The target is a LysR family transcriptional regulator from Enterobacteriaceae.

Target sequence: MNFQQLKIIREAARQDYNLTEVANMLFTSQSGVSRHIRELEDELGIEIFVRRGKRLLGMTEPGKALLVIAERILNEASNVRRLADLFTNDTSGVLTIATTHTQARYSLPEVIKAFRELFPEVRLELIQGTPQEIATLLQMAKLILVSPASV

Starting binder sequence: LTYIVRYEPGPGRTALAVITFRPDDDPDNPDEPSIRYRSDNEDRSGRQALRSPPFRAMIRLLIDARLRAAQ

Folding the sequences together gives this model.
Amino acid sequence: MNFQQLKIIREAARQDYNLTEVANMLFTSQSGVSRHIRELEDELGIEIFVRRGKRLLGMTEPGKALLVIAERILNEASNVRRLADLFTNDTSGVLTIATTHTQARYSLPEVIKAFRELFPEVRLELIQGTPQEIATLLQMAKLILVSPASV
Amino acid sequence: LTYIVRYEPGPGRTALAVITFRPDDDPDNPDEPSIRYRSDNEDRSGRQALRSPPFRAMIRLLIDARLRAAQ
Repeated sequence: MNFQQLKIIREAARQDYNLTEVANMLFTSQSGVSRHIRELEDELGIEIFVRRGKRLLGMTEPGKALLVIAERILNEASNVRRLADLFTNDTSGVLTIATTHTQARYSLPEVIKAFRELFPEVRLELIQGTPQEIATLLQMAKLILVSPASV
Repeated sequence: LTYIVRYEPGPGRTALAVITFRPDDDPDNPDEPSIRYRSDNEDRSGRQALRSPPFRAMIRLLIDARLRAAQ
């Protein structure tokens, strides 16, 4: 039993048992979807779906009970993701602004004040330069931005 | 008018933005600044640095300050 099989069970109920649509939604093949369903039914020793020929028509009573459990498992798996997000959101470190002396004098004091009130744990650094010095920094940044594969 | 904003939440994770306020930006939105983003990594940590609250807040503050000056 694996998460892909449980996602297939949930998606089948969402897509009115159209396995081609299930495969499209999960970025896989219809034959792969069918194999996963059969493997799960064989492992559990139950029929999950009501069939007419190759067509799925709905869920058996064991299938309906399994769907409730599968939804709970998948929800708890998403809670693992939410937990990881709580521990990796950044509220510290170093933030650097580069701009000209004129912009730093007249535009940034209010910005810096507001930022420090919101993020007192972030070290704020300001680089002031001539327009030529800022243009040099921008050329280096453009080289980084133009070469996305080098990240 | 250009700002270069760099945020390093920790070693090896960097988010970079270049904010440009120029008249020849997108003609459908002439008042909107041009912002280009980059991270050092395309992995999960690099994408997270781009979404970090300090990085987004600084960009928003710079845009708001420019709009006030334009009025």

All structures and outcomes here are computed predictions, and none has been tested by experiment.

What does Phe55→Asn do in the binder's second helix? It is predicted to be deleterious, so the starting design remains the parent sequence, on which the next variant is built. Both side chains only graze target Leu95, yet the binder settles differently on the target. Direct contacts do not explain the loss; the phenyl ring may support the binder's own fold.

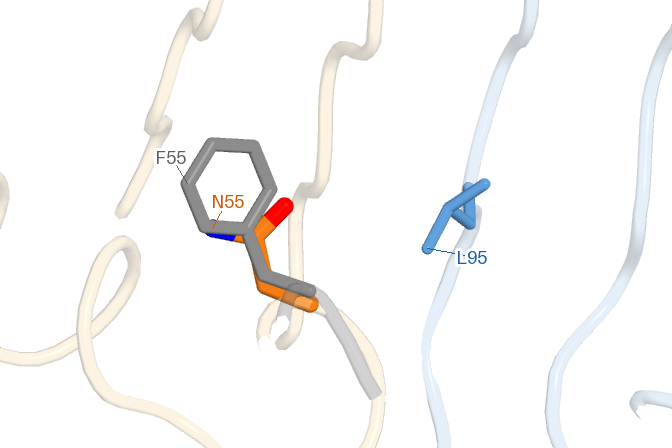
Phe55→Asn near target Leu95, with the old binder overlaid on the new pose, the old side chain gray, the new one orange and target residues blue. Only one of the repeated predictions is pictured each time, with dashes for its possible hydrogen bonds; the description keeps to bonds found in a majority of the models.

How does the binder fare with Tyr3→Lys/Arg44→Ala, in its first strand and first helix? The pair is predicted to be neutral and is not kept. Lys3 still touches target Gln103 but lacks the tyrosine's hydrogen bond to it and its contacts with Thr99 and Leu108. Binder position 44 has no lasting contact in either form.

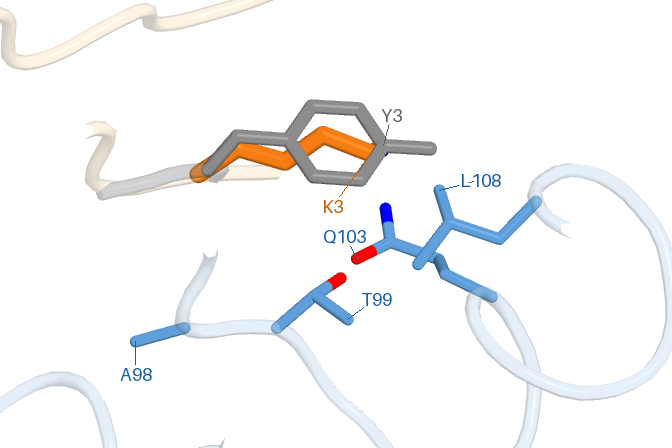
Tyr3→Lys in overlay, with target Ala98, Thr99, Gln103 and Leu108.

What about Glu8→Asp in the binder's first strand? It is predicted to be harmless, and the parent sequence stays. Either residue pairs with target Val94 through backbone hydrogen bonding, which probably explains why side-chain length matters little.

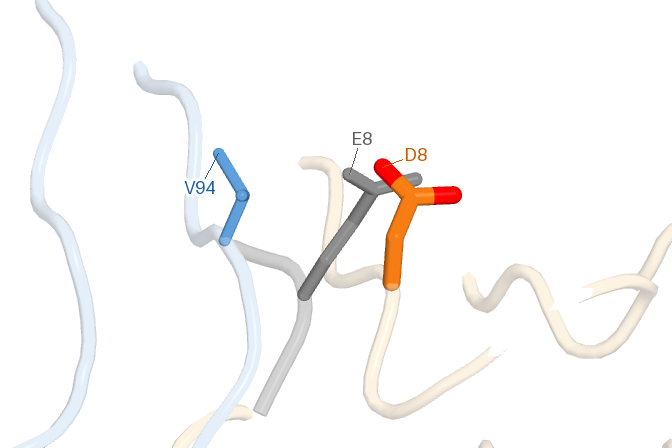
Glu8→Asp beside target Val94.

What follows from Asp40→His in a binder loop? The calculation favors this variant, which becomes the parent sequence. Neither residue touches the target consistently. Elsewhere, binder Ser52 meets target Asp90, and binder Tyr3 loses its hydrogen bond to target Gln103. These contacts offer no clear reason for the gain.

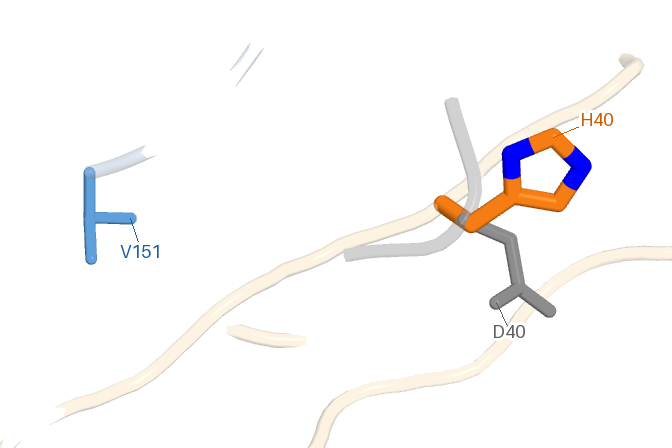
Asp40→His with target Val151.

How does Thr2→Gly/Tyr7→Glu, in the first strand, affect the binder? It is predicted to bind far worse. Gly2 keeps the backbone hydrogen bond to target Thr99. Binder Tyr7 lies against target Val94, Leu95 and Val122 and hydrogen-bonds to the Ser92 backbone, whereas Glu7 only brushes Val94 and Leu95, and the binder moves. A charge probably suits this nonpolar patch poorly, though glycine may also loosen the strand.

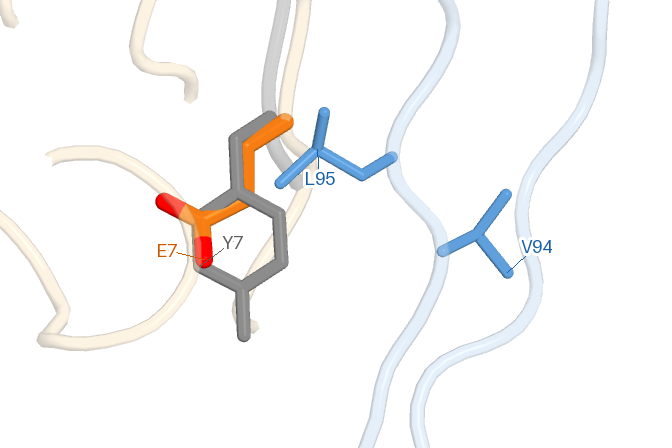
Tyr7→Glu in overlay, with target Val94 and Leu95.

What happens with Tyr7→Ile/Met58→Leu, in the binder's first strand and second helix? The calculation strongly disfavors it. Of the tyrosine's target partners, Ile7 retains only Leu95. Binder Leu58 keeps target Ile97 and Phe115 but loses Leu95, Val111 and Leu124, and the binder repositions. Both replacements are hydrophobic, so shape and reach seem to matter at one or both sites.

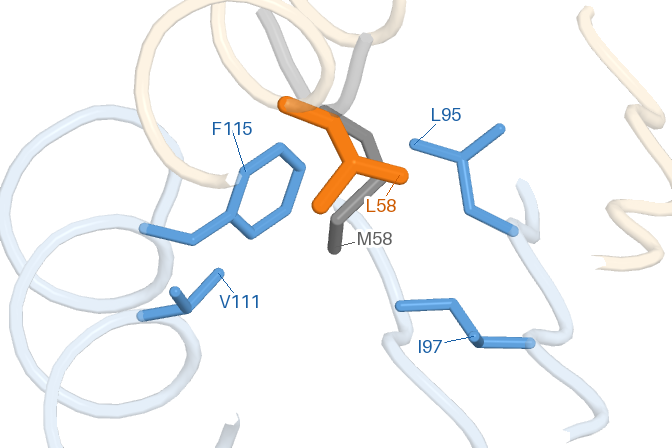
Met58→Leu in overlay, with target Leu95, Ile97, Val111 and Phe115.

And Tyr7→Phe/Arg38→Tyr, in the binder's first and third strands? This pair is predicted to be beneficial and is carried forward. Phe7 gives up the hydrogen bond but nestles against target Ser92, Gly93, Val94, Leu95 and Val122. Where binder Arg38 meets only target Leu145, Tyr38 also reaches Lys142, Val146 and Ser147. The backbones of binder Tyr37 and Ser39 gain hydrogen bonds to target Ser147 and Val146, respectively. Either ring could account for the improvement.

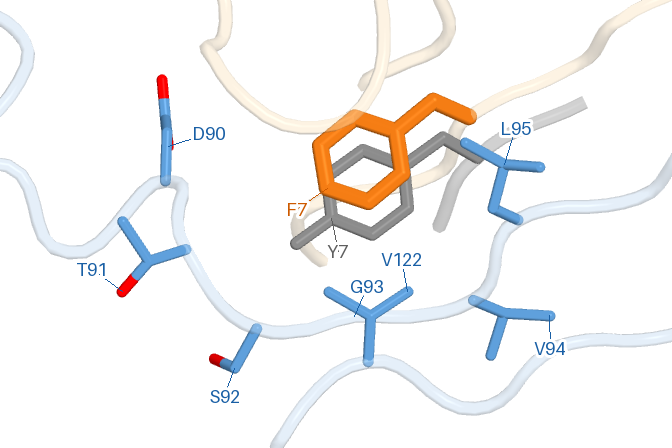
Tyr7→Phe with target Ser92, Gly93, Val94, Leu95 and Val122.

What is the effect of Val5→Ala/Arg13→Tyr, in the binder's first strand and the following loop? Predicted binding is about the same, and neither substitution is kept. Ala5 loses the valine's contact with target Leu95, and Tyr13 trades a salt bridge to target Asp90 for a faint touch on Thr88. Neither lost interaction appears essential.

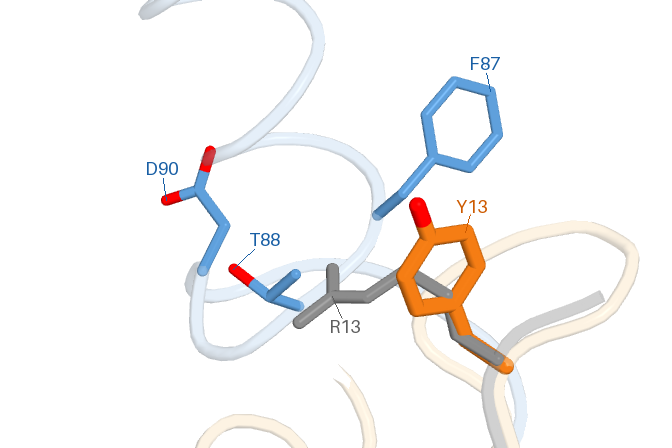
Arg13→Tyr with target Phe87, Thr88 and Asp90.

How does Tyr38→Phe/Glu42→Leu fare, in the binder's third strand and the loop after it? It is predicted to be neutral, leaving the parent sequence unchanged. Phe38 touches the same target residues as tyrosine, suggesting that the hydroxyl is dispensable. Binder Leu42 keeps target Val146 and adds Pro148 without evident benefit.

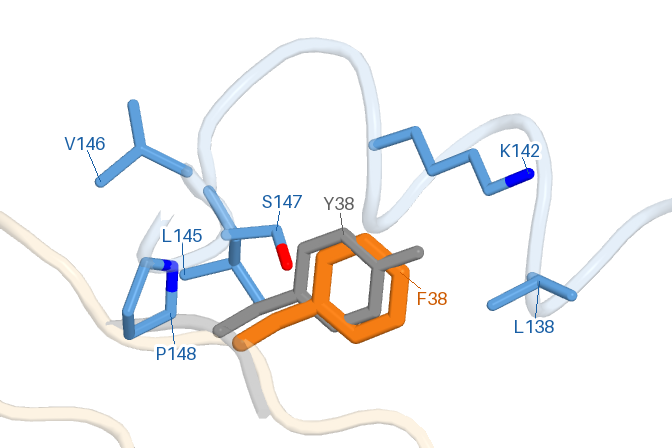
Tyr38→Phe with target Lys142, Leu145, Val146 and Ser147.

What about Ser39→Val/Glu42→Asp in that same strand and loop? The variant is predicted to bind better and becomes the parent sequence. Val39 preserves backbone pairing with target Val146 and adds contact with Pro148. Binder Asp42 leaves target Val146 for Pro148 and hydrogen-bonds to the Ala149 backbone. Nonpolar contact with the proline and a short polar link may both secure this target loop.

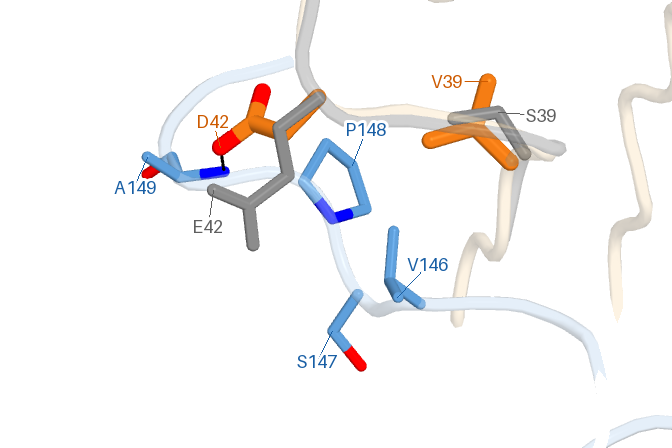
Ser39→Val/Glu42→Asp with target Val146, Ser147, Pro148 and Ala149.

What does Leu16→Tyr do in the binder's second strand? It is predicted to be harmful. Leucine rests on target Leu145, while tyrosine instead meets Leu138 and Leu143 and hydrogen-bonds to the Leu138 backbone. Binder Leu1 and Tyr3 also leave target Gln103 for nearby residues. The larger ring may disturb the fit more than its new bond can repay.

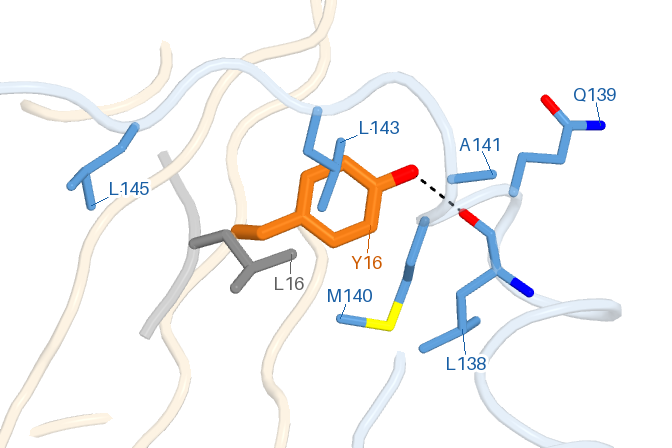
Leu16→Tyr with target Leu138, Leu143 and Leu145.

How does the binder respond to Val5→Arg in its first strand? The substitution is predicted to be strongly deleterious. Valine contacts target Leu95; arginine reaches Leu138, hydrogen-bonding to its backbone, and also pairs backbones with Thr96. The binder sits differently, and its Tyr3 loses target Leu108. Since alanine is tolerated here, the likely problem is arginine's bulk or charge.

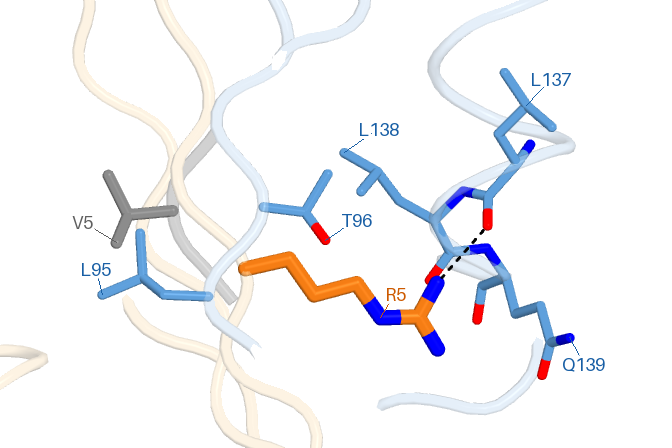
Val5→Arg with target Leu95, Thr96 and Leu138.

What comes of Tyr38→Lys/Arg44→Asn, in the binder's third strand and first helix? Much worse binding is predicted. Lys38 holds none of the ring's contacts with target Lys142, Leu145 and Val146, while position 44 goes from no stable contact to skimming Leu145. The binder moves, and its Tyr37 loses target Pro148 and Val151. Loss of the ring is the likelier cause, though it is not isolated.

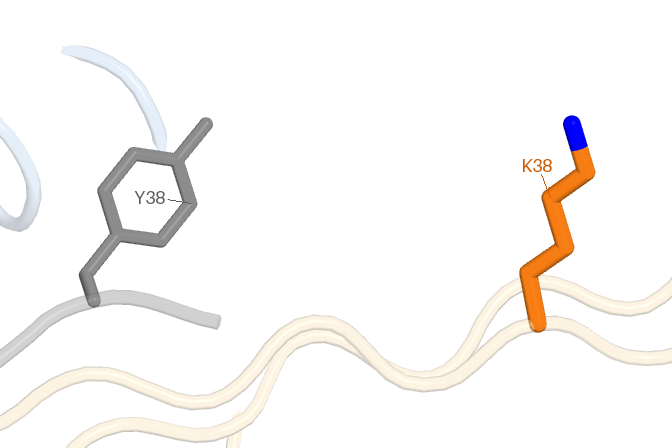
Tyr38→Lys in overlay, with no target residue near enough to draw.

What about Arg6→Glu/Leu62→Asn, in the binder's first strand and second helix? This variant is disfavored by the calculation. Glu6 maintains backbone pairing with target Thr96 and adds contact with Leu138. Binder Leu62 sits against target Val111, whereas Asn62 only grazes it, Ile97 and Leu108. An amide may suit that greasy surface poorly, but the charge reversal could also contribute.

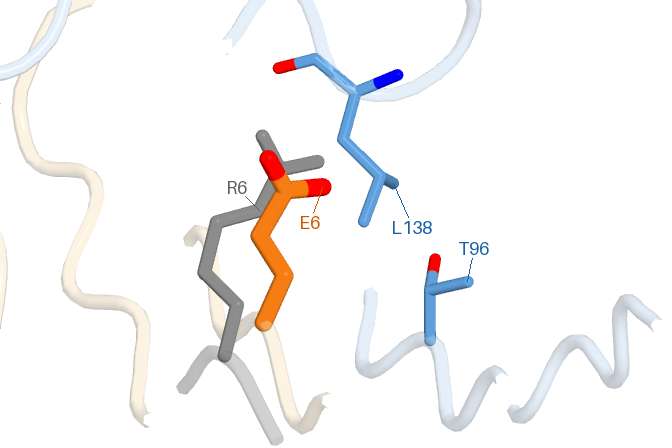
Arg6→Glu with target Thr96 and Leu138.

How does Phe7→Tyr/Phe55→Asn fare, again in the binder's first strand and second helix? It is predicted to bind worse. Tyr7 regains its hydrogen bond to the target Ser92 backbone but loses contact with Gly93 and Val122. Binder position 55 still only skims target Leu95. Asn55 is disfavored alone in the starting design, so the tyrosine need not be responsible.

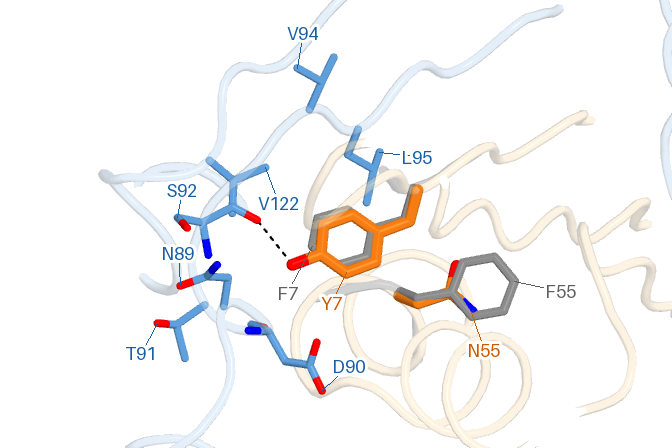
Phe7→Tyr/Phe55→Asn in overlay, with target Ser92, Val94, Leu95 and Val122.

What happens with Arg6→Met/Leu16→Phe, in the binder's first and second strands? Together they are predicted to be deleterious. Met6 keeps the backbone pairing and adds packing against target Thr96 and Leu138. Binder Phe16 abandons target Leu145 for Leu138 and Leu143, as tyrosine does, which hints that an aromatic ring fits poorly here.

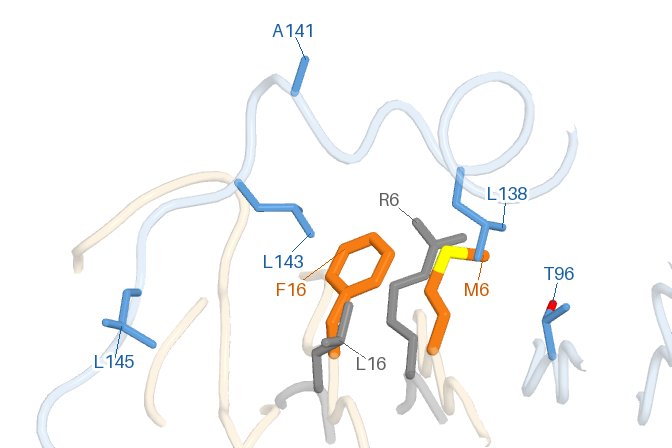
Arg6→Met/Leu16→Phe with target Thr96, Leu138, Leu143 and Leu145.

And Tyr3→Ala/Tyr38→Ala, in the binder's first and third strands? The pair is predicted to be very harmful. Ala3 loses target Thr99, Gln103 and Leu108 and scarcely reaches Ala98. Binder Ala38 touches target Leu143 and Leu145 but no longer Lys142 or Val146. Given that lysine is tolerated at position 3, the missing ring at 38 may matter more.

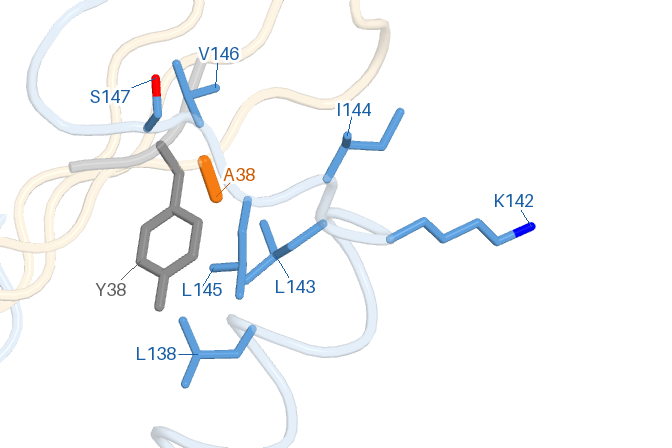
Tyr38→Ala with target Lys142, Leu143, Leu145 and Val146.

What does Phe55→Tyr/Leu61→Ile do in the binder's second helix? The calculation disfavors it. Tyr55, like phenylalanine, only brushes target Leu95, and binder Ile61 keeps target Ala114 and Phe115 while adding Val111. These local contacts do not explain the result. Farther away, binder Tyr37 and Val39 lose target Pro148, suggesting an indirect effect.

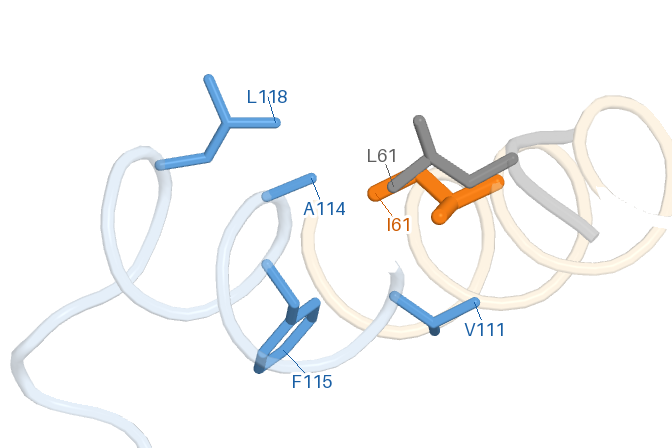
Leu61→Ile in overlay, with target Val111, Ala114, Phe115 and Leu118.

The best design overall carries Tyr7→Phe/Arg38→Tyr/Ser39→Val/Asp40→His/Glu42→Asp. It is predicted to bind far better than the starting binder, and its interface is modelled with confidence.

Final binder sequence: LTYIVRFEPGPGRTALAVITFRPDDDPDNPDEPSIRYYVHNDDRSGRQALRSPPFRAMIRLLIDARLRAAQ

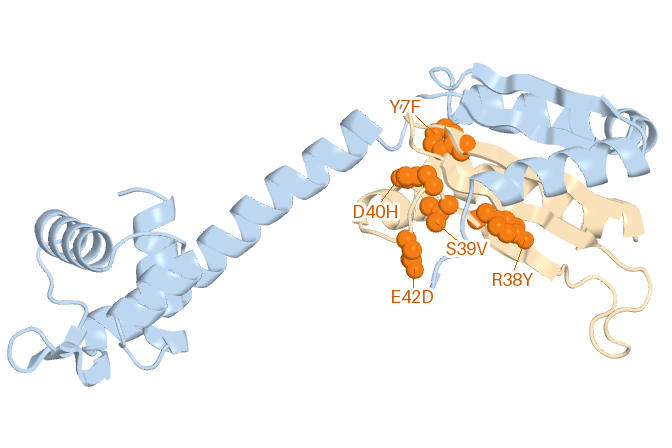
The final complex, with the target pale blue, the binder pale orange and side chains that differ from the start as orange spheres.

The predictions favor a binder whose first strand pairs its backbone at positions 4, 6 and 8 with target Ala98, Thr96 and Val94, and places an aromatic ring at position 7 against target Val94, Leu95 and Val122. In the binder's second helix, they favor nonpolar Met58, Leu61 and Leu62 over the target surface around Val111 and Phe115. Along the target loop from Leu145 to Ala149, the preferred binder has leucine at 16, tyrosine or phenylalanine at 38, and Val39 together with Asp42. Binder His40 and Phe55 are also favored despite little direct contact.

The calculation disfavors binders with arginine at 5, an aromatic ring at 16 or asparagine at 55. Judging from paired substitutions, it also argues against removing the ring at 7 or 38, shortening Met58 or making position 62 polar. An added hydrogen bond or contact does not by itself improve predicted binding, particularly when contacts elsewhere are displaced.